The target is a PqqD family protein from Sphingomonas: MAEAEPLDAVALAVWGAALADSTLVTQSSGVIGAEVDGETVLIGVDTGRYYGFDPVGSAIWLAIATPIRVDALCAKMIAHFAGDARAITLETRTFVARLLSRGLARTAD

The starting binder is a nanobody: QVQLQESGGGLVQPGGSLRLSCAASGLVSGIIAMSWYRQAPGKERELVATTRYDTDTTQYADSVKGRFTISRDNAKNTVSLQMNSLKPEDTAVYYCNLLYREGGMTEEYWGQGTQVTVSS

Computed backbone of the complex, before any changes:
């Protein structure tokens, strides 16, 4: 049945907004990554699945190489990118939710 | 999650035809391309045909041009590969491939494969 509801942008935005500021996020151990022409390319070791990130996603990915609080991550992105701080926060939190949903990131204890 | 379901493989005599089909489920939008790849034993996986949704273009490997036709049904997120004038060298496992993009993330998905055997 092709009825399974995909993760949509609205659901990920809601989840991202609900992440606690103090939540630690970090890269999962089951990925192999490389930078190609300013983009990140990953392969999930267990799944063999490929992922590519644009420059914003790549910056987020690099910033979570070690565990970081969600609020600190958003502050880093605001400092790194030109633009509206609320929009950058929303985009960052939404992308983190996307990484979590794919198992590419995890919350740290 | 996204799932790809392939069908249509089998055993056929040289000169025969088969039609492969691949349906993508779990997606509403964001498909960049759907493609067919094949892999014969001991060989690297090779691209056979691709249809790009973003450019509305189609490409074929030289070895299958004029014999194979890729087509799509956008309403059902389905791609088919019509394979005519089959040769023993077309024997391989055929894989559906999906390139998908949403929210700054590009993902690649593979089907599990369907065997095509061309033998007298």
């Amino acid at each position: 049945m092709a009825e399974a509801e995909p993760l949509d942008a609205v659901a990920l935005a809601v989840w991202g907004a609900a992440l606690a500021d103090s939540t630690l996020v970090t890269q999962s151990s089951g990925v192999i990554g490389a930078e190609v022409d300013g983009e990140t390319v990953l392969i999930g070791v267990d799944t063999g699945r490929y992922y590519g990130f644009d420059p914003v996603g790549s910056a987020i990915w690099l910033a979570i190489a070690t565990p970081i609080r969600v609020d600190a991550l958003c502050a880093k992105m605001i400092a790194h990118f030109a633009g509206d701080a609320r929009a950058i926060t929303l985009e960052t939190r939404t992308f983190v939710a996307r990484l979590l949903s794919r198992g590419l990131a995890r919350t740290a204890d | 999650q996204v799932q790809l379901q392939e069908s249509g493989g089998g055993l056929v005599q040289p000169g025969g035809s088969l039609r492969l089909s691949c349906a993508a489920s779990g997606l509403v939008s964001g498909i960049i391309a759907m493609s067919w790849y094949r892999q014969a034993p001991g060989k690297e996986r090779e691209l056979v045909a691709t249809t790009r949704y973003d450019t509305d273009t189609t490409q074929y490997a030289d070895s299958v041009k004029g014999r194979f036709t890729i087509s799509r049904d956008n309403a059902k997120n389905t791609v088919s590969l019509q394979m005519n004038s089959l040769k023993p060298e077309d024997t391989a496992v055929y894989y559906c491939n999906l390139l998908y993009r949403e929210g700054g993330m590009t993902e690649e998905y593979w089907g599990q494969g369907t065997q095509v055997t061309v033998s007298s």

The site combines a target strand (G48 to F53), the loop residue D54 just beyond it, and a helix carrying F95, R98 and R102. The nanobody's CDR3 lies along the strand, pairing backbone to backbone with the target's Y50, G52 and D54, while its M105 rests among hydrophobic side chains. Numbering runs sequentially along each chain.

All structures and changes in binding here are computed, and none has been checked by experiment. Changes always refer to the nanobody, and each mutant is built on and compared with the incumbent, the best design so far.

Y100W enlarges a CDR3 aromatic that only grazes the target's R102. The mutant ranks about the same, and the starting design stays. Tryptophan also just brushes R102, so the larger ring seems to find nothing more to hold.

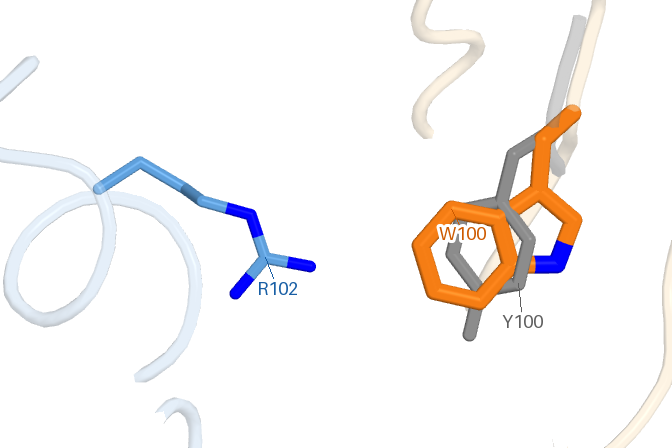
Y100W beside the target's R102, with the old side chain gray, the new one orange and target residues blue. Throughout, dashed lines are the polar contacts of just the one model drawn; the text goes by what most predictions agree on, which may be fewer bonds.

Y53F+M105F+T106V alters a CDR2 tyrosine with no steady contact, the methionine nestled against the target's Y51, F53, F95, R98, L99 and L104, and the threonine paired with target G52. Predicted affinity decreases sharply, and no reliable pose emerges. A rigid ring may fit poorly where flexible methionine sat, though the changes cannot be separated.

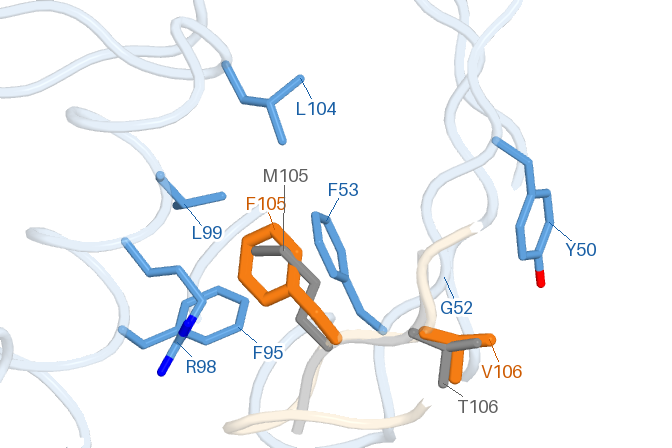
M105F and T106V near the target's G52, F53 and F95.

In L27I+G103I+E108L, the CDR1 leucine has no regular partner, G103 skims the target's F95 and R98, and E108 pairs with the backbone of target Y50. The mutant ranks far worse and has no convincing placement. One possibility is that branched isoleucine restricts a bend that glycine allows.

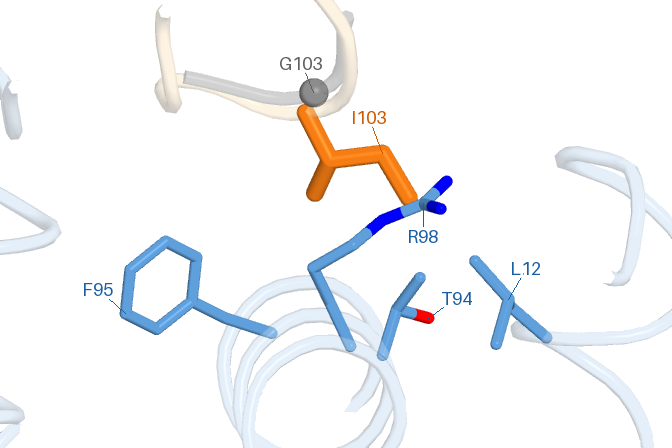
G103I with the target's F95 and R98.

R101L removes a CDR3 arginine that lightly touches the target's D54. The predicted effect is negative, and the pose becomes uncertain. So faint a contact explains little, although the charge could help at a distance or support the loop.

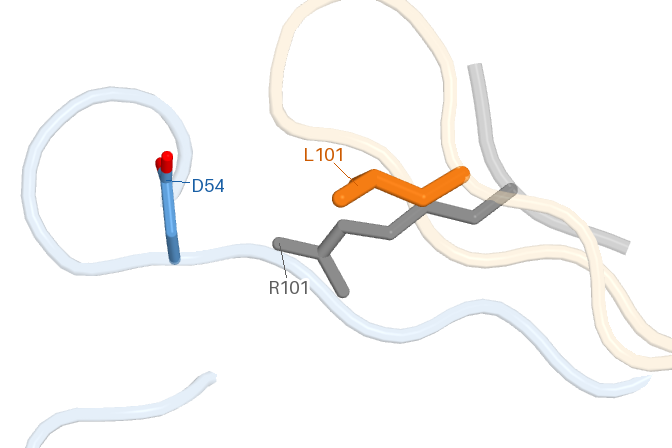
R101L next to the target's D54.

Next comes G104V+E107L+Y109D. G104 bonds to the backbone of target D54, E107 lies on target Y51 and forms a salt bridge with R102, and Y109 leans on target R49. This ranks much worse, without a dependable pose. Leucine cannot keep the salt bridge, which is one plausible cost among several.

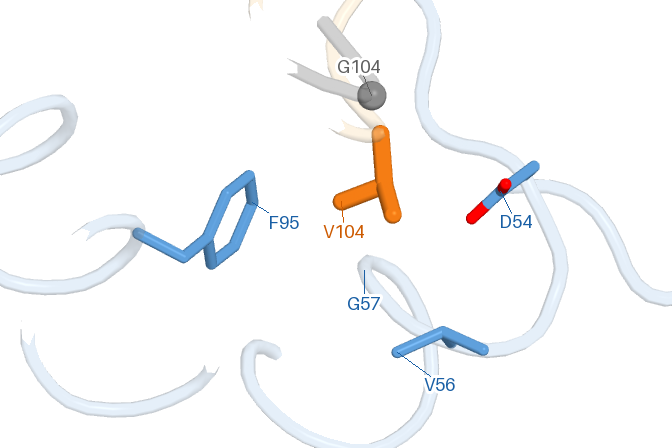
G104V among the target's D54, V56 and F95.

G103L+E107F+Y109D again replaces the glycine near the target helix, the glutamate bridging to target R102 and the tyrosine on target R49. Predicted affinity drops steeply, and the model cannot settle on a complex. This mutant and the previous one both lose E107 and gain D109, so either could be responsible.

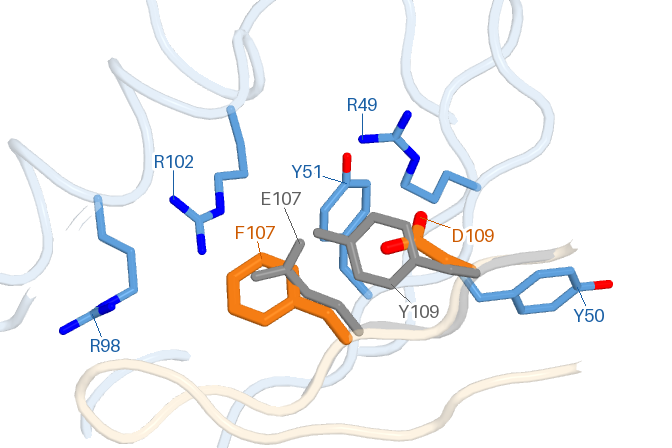
E107F and Y109D laid onto the incumbent's pose, near the target's R49, Y51 and R102.

Y100R+E102D+Y109M changes the tyrosine grazing target R102, a glutamate in loose reach of target L7, D8, A9 and R98, and the tyrosine on target R49. The mutant ranks better and becomes the incumbent.

D102 now forms salt bridges with the target's R98 and R102, and its backbone accepts a hydrogen bond from R98. M109 keeps the packing on R49, and the nanobody's E107 gains a salt bridge to that arginine. The added charge pairs probably outweigh placing R100 near the like-charged target R102, but no change is tested alone.

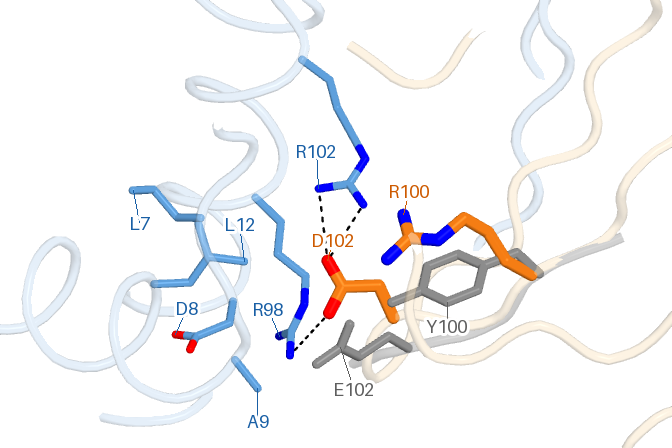
E102D and Y100R near the target's R98 and R102.

L27Q+G104K+M105N targets a leucine now resting on target P6, the glycine paired with target D54, and the methionine in the hydrophobic patch. The predicted effect is strongly negative, with no trustworthy pose. Short, polar asparagine is probably a poor match for the target's F53 and F95.

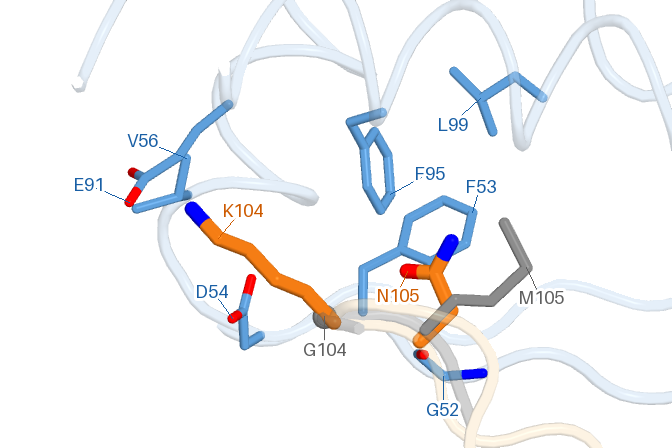
M105N and G104K laid onto the incumbent's pose, by the target's F53, D54 and F95.

D102N keeps the shape of the aspartate bridging the target's R98 and R102 but removes its charge. The mutant ranks far worse and loses its well-defined pose. Because the change is single and so small, it is good evidence that negative charge matters here.

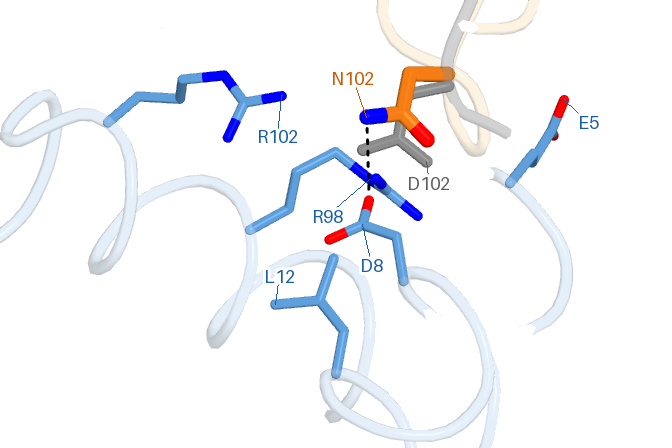
D102N with the target's R98 and R102.

E108V replaces a residue whose contact with target Y50 runs through the backbone. Predicted affinity decreases. The backbone hydrogen bond survives, so the contacts do not explain the loss.

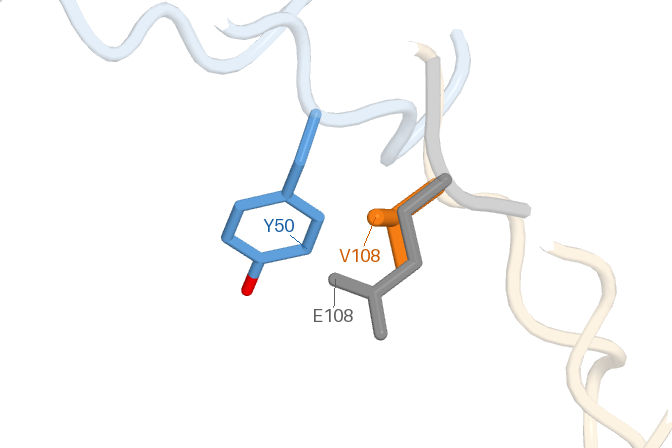
E108V beside the target's Y50.

E108D shortens that same glutamate opposite target Y50 by one carbon. The predicted effect is positive, and this mutant takes over as incumbent.

D108 keeps the strand pairing, packs against Y50 and bonds to its backbone through the side chain as well. Its own backbone picks up a hydrogen bond with target R49. A few contacts fade elsewhere, including M105 on target Y51. The short acid seems to reach a backbone partner that glutamate overshoots and valine cannot bond to.

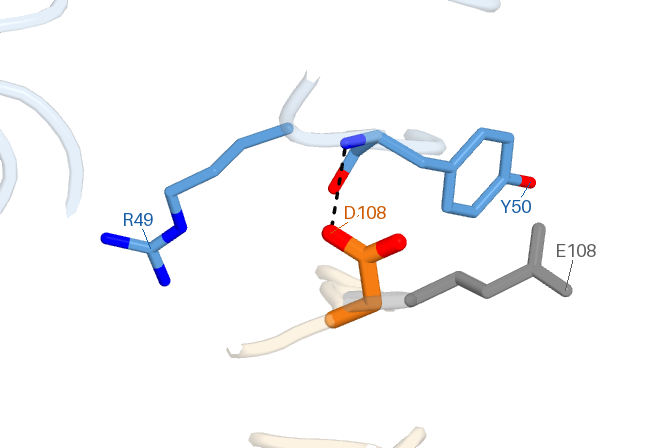
E108D with the target's R49 and Y50.

D102Y+G103Q+M105W puts larger side chains in place of the salt-bridging aspartate, the glycine near target R98 and the methionine against target F53 and F95. It ranks far worse, and its placement is unresolved. Losing the charge at 102 could be enough, as D102N suggests, and tryptophan may add crowding.

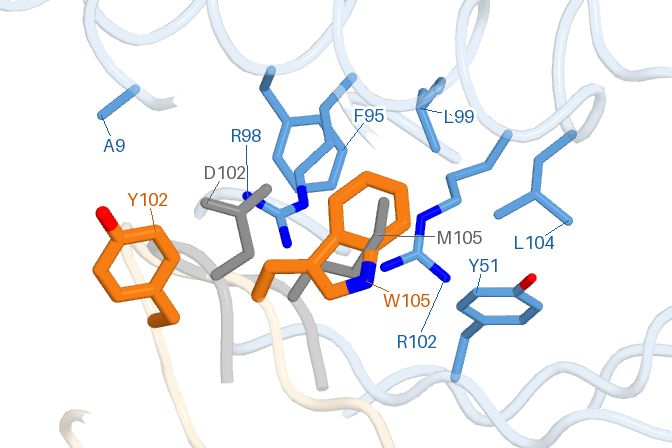
M105W and D102Y near the target's F95, R98 and R102.

L27E+V28T+G104H combines two CDR1 positions, where L27 grazes target P6 and V28 has no steady partner, with the glycine paired to target D54. Predicted affinity increases, and all three changes carry forward.

H104 keeps the backbone bond, adds a side-chain hydrogen bond to D54 and packs on the target's V56 and F95. A polar ring suits a spot with both an acid and hydrophobic neighbors, making it the likeliest contributor. E27 touches target D8 despite their like charges, and T28 makes no lasting contact.

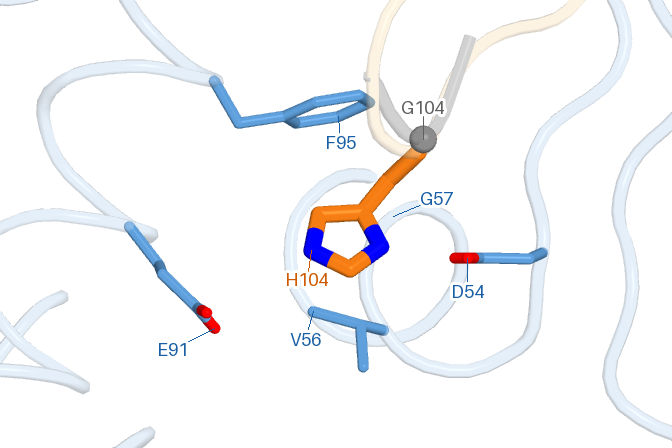
G104H among the target's D54, V56 and F95.

E27Y+D102E+T106R changes the glutamate beside target D8, the aspartate at the helix arginines and the threonine against target Y50 and G52. The mutant ranks worse.

Its contacts look attractive: Y27 packs on the target's P6 and D8, E102 retains both salt bridges, and R106 bridges to target E39 and bonds to Y50. They do not account for the decline, though holding longer, flexible side chains in place may carry a cost.

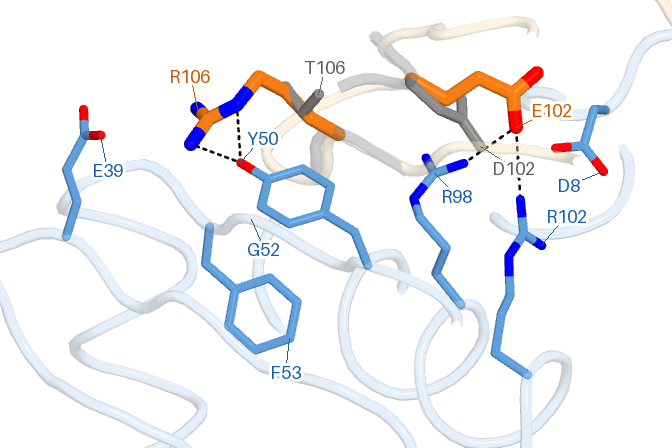
D102E and T106R with the target's E39, Y50, R98 and R102.

E27L+H104G+D108E restores three original residues, replacing those that touch the target's D8, its D54, V56 and F95, and its R49 and Y50. The predicted effect is heavily negative. G104 and E108 keep only their backbone pairing, and L27 just skims target P6. This suggests that the side chains at 104 and 108 add much to the strand pairing.

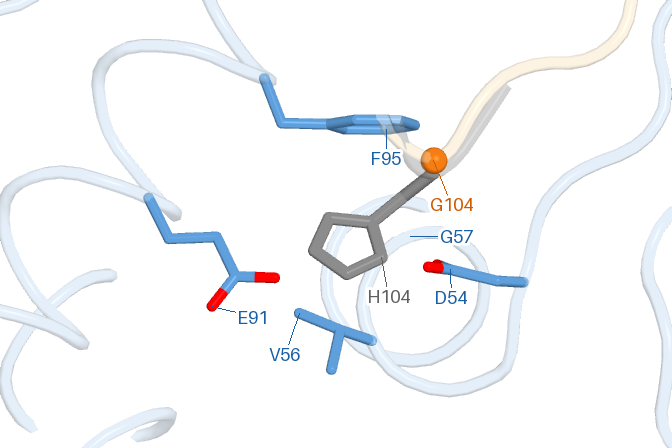
H104G by the target's D54, V56 and F95.

E27Y+D102W+H104V swaps out the glutamate by target D8, the aspartate at target R98 and R102, and the histidine bonded to target D54. Predicted affinity falls a long way, and no credible pose is found. Tryptophan cannot form the salt bridges, and valine cannot make the side-chain hydrogen bond, so both may contribute.

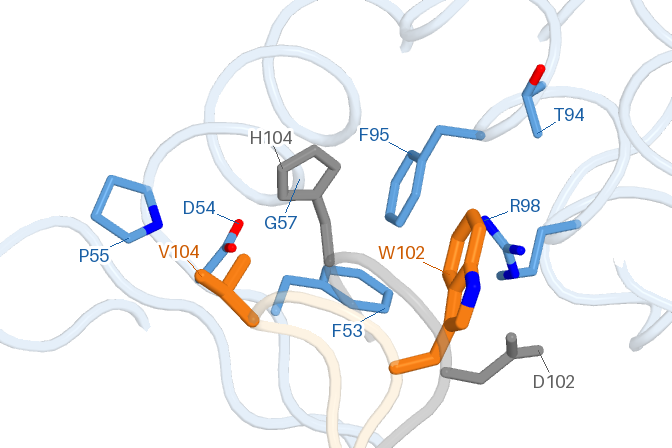
H104V and D102W laid onto the incumbent's pose, near the target's D54, F95 and R98.

E27L+D102E+H104G returns those same three positions, facing target D8, the helix arginines and D54, to their starting residues. It ranks far worse. L27 rests on target P6, G104 offers only its backbone bond, and E102 hardly reaches R98. Glutamate did form the salt bridges when H104 was present, so the histidine may help position this stretch of the loop.

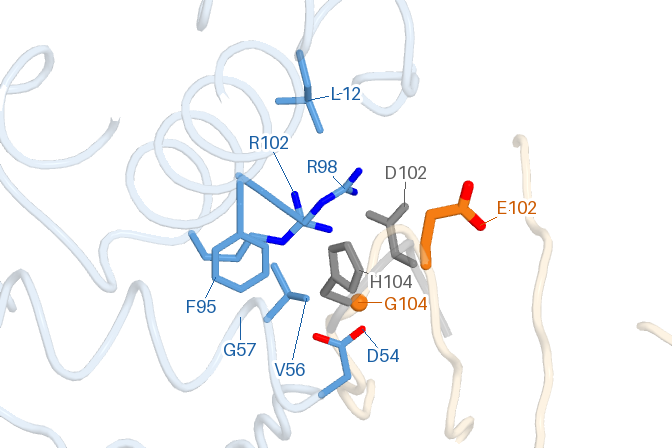
H104G and D102E with the target's D54, F95, R98 and R102.

L99R puts a charge on a CDR3 leucine that packs against target Y50. Predicted affinity decreases. The arginine finds no stable partner, so the loss probably reflects giving up a hydrophobic contact for nothing in return.

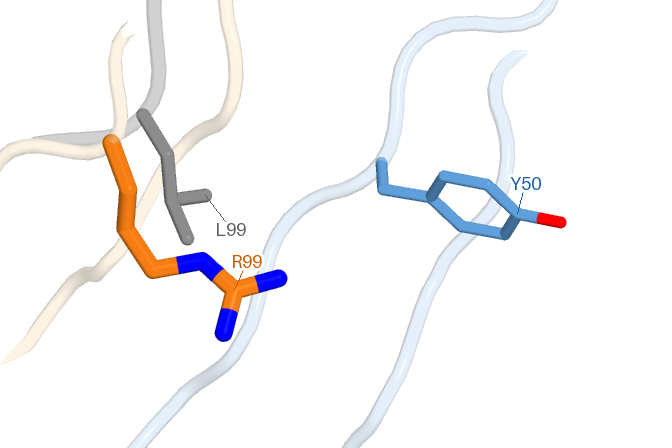
L99R beside the target's Y50.

The best design overall is the incumbent established by L27E+V28T+G104H, which also carries Y100R+E102D+Y109M and E108D. It ranks far better than the start, and its interface is predicted with confidence.

Its sequence is: QVQLQESGGGLVQPGGSLRLSCAASGETSGIIAMSWYRQAPGKERELVATTRYDTDTTQYADSVKGRFTISRDNAKNTVSLQMNSLKPEDTAVYYCNLLRRDGHMTEDMWGQGTQVTVSS

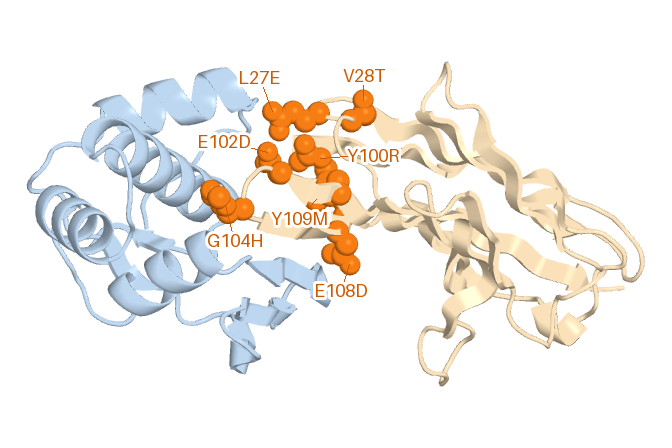
The final complex, with the target pale blue, the binder pale orange and side chains that differ from the start as orange spheres.

For this target, the predictions favor a CDR3 whose backbone at 104, 106 and 108 pairs with the target's D54, G52 and Y50. Around that pairing, they favor acids facing the target's arginines: aspartate at 102 for R98 and R102, and glutamate at 107 for R49 and R102. Aspartate at 108 adds a bond to the target backbone, and histidine at 104 serves both D54 and the nearby V56 and F95. Methionine at 105 covers the target's F53 and F95, while leucine at 99 rests on Y50.

The clearest things to avoid, each tested alone, are neutralizing 102 and putting valine at 108, leucine at 101 or arginine at 99. Replacing G103, M105 or E107 also fares badly, but only ever alongside other changes, so those preferences are less certain.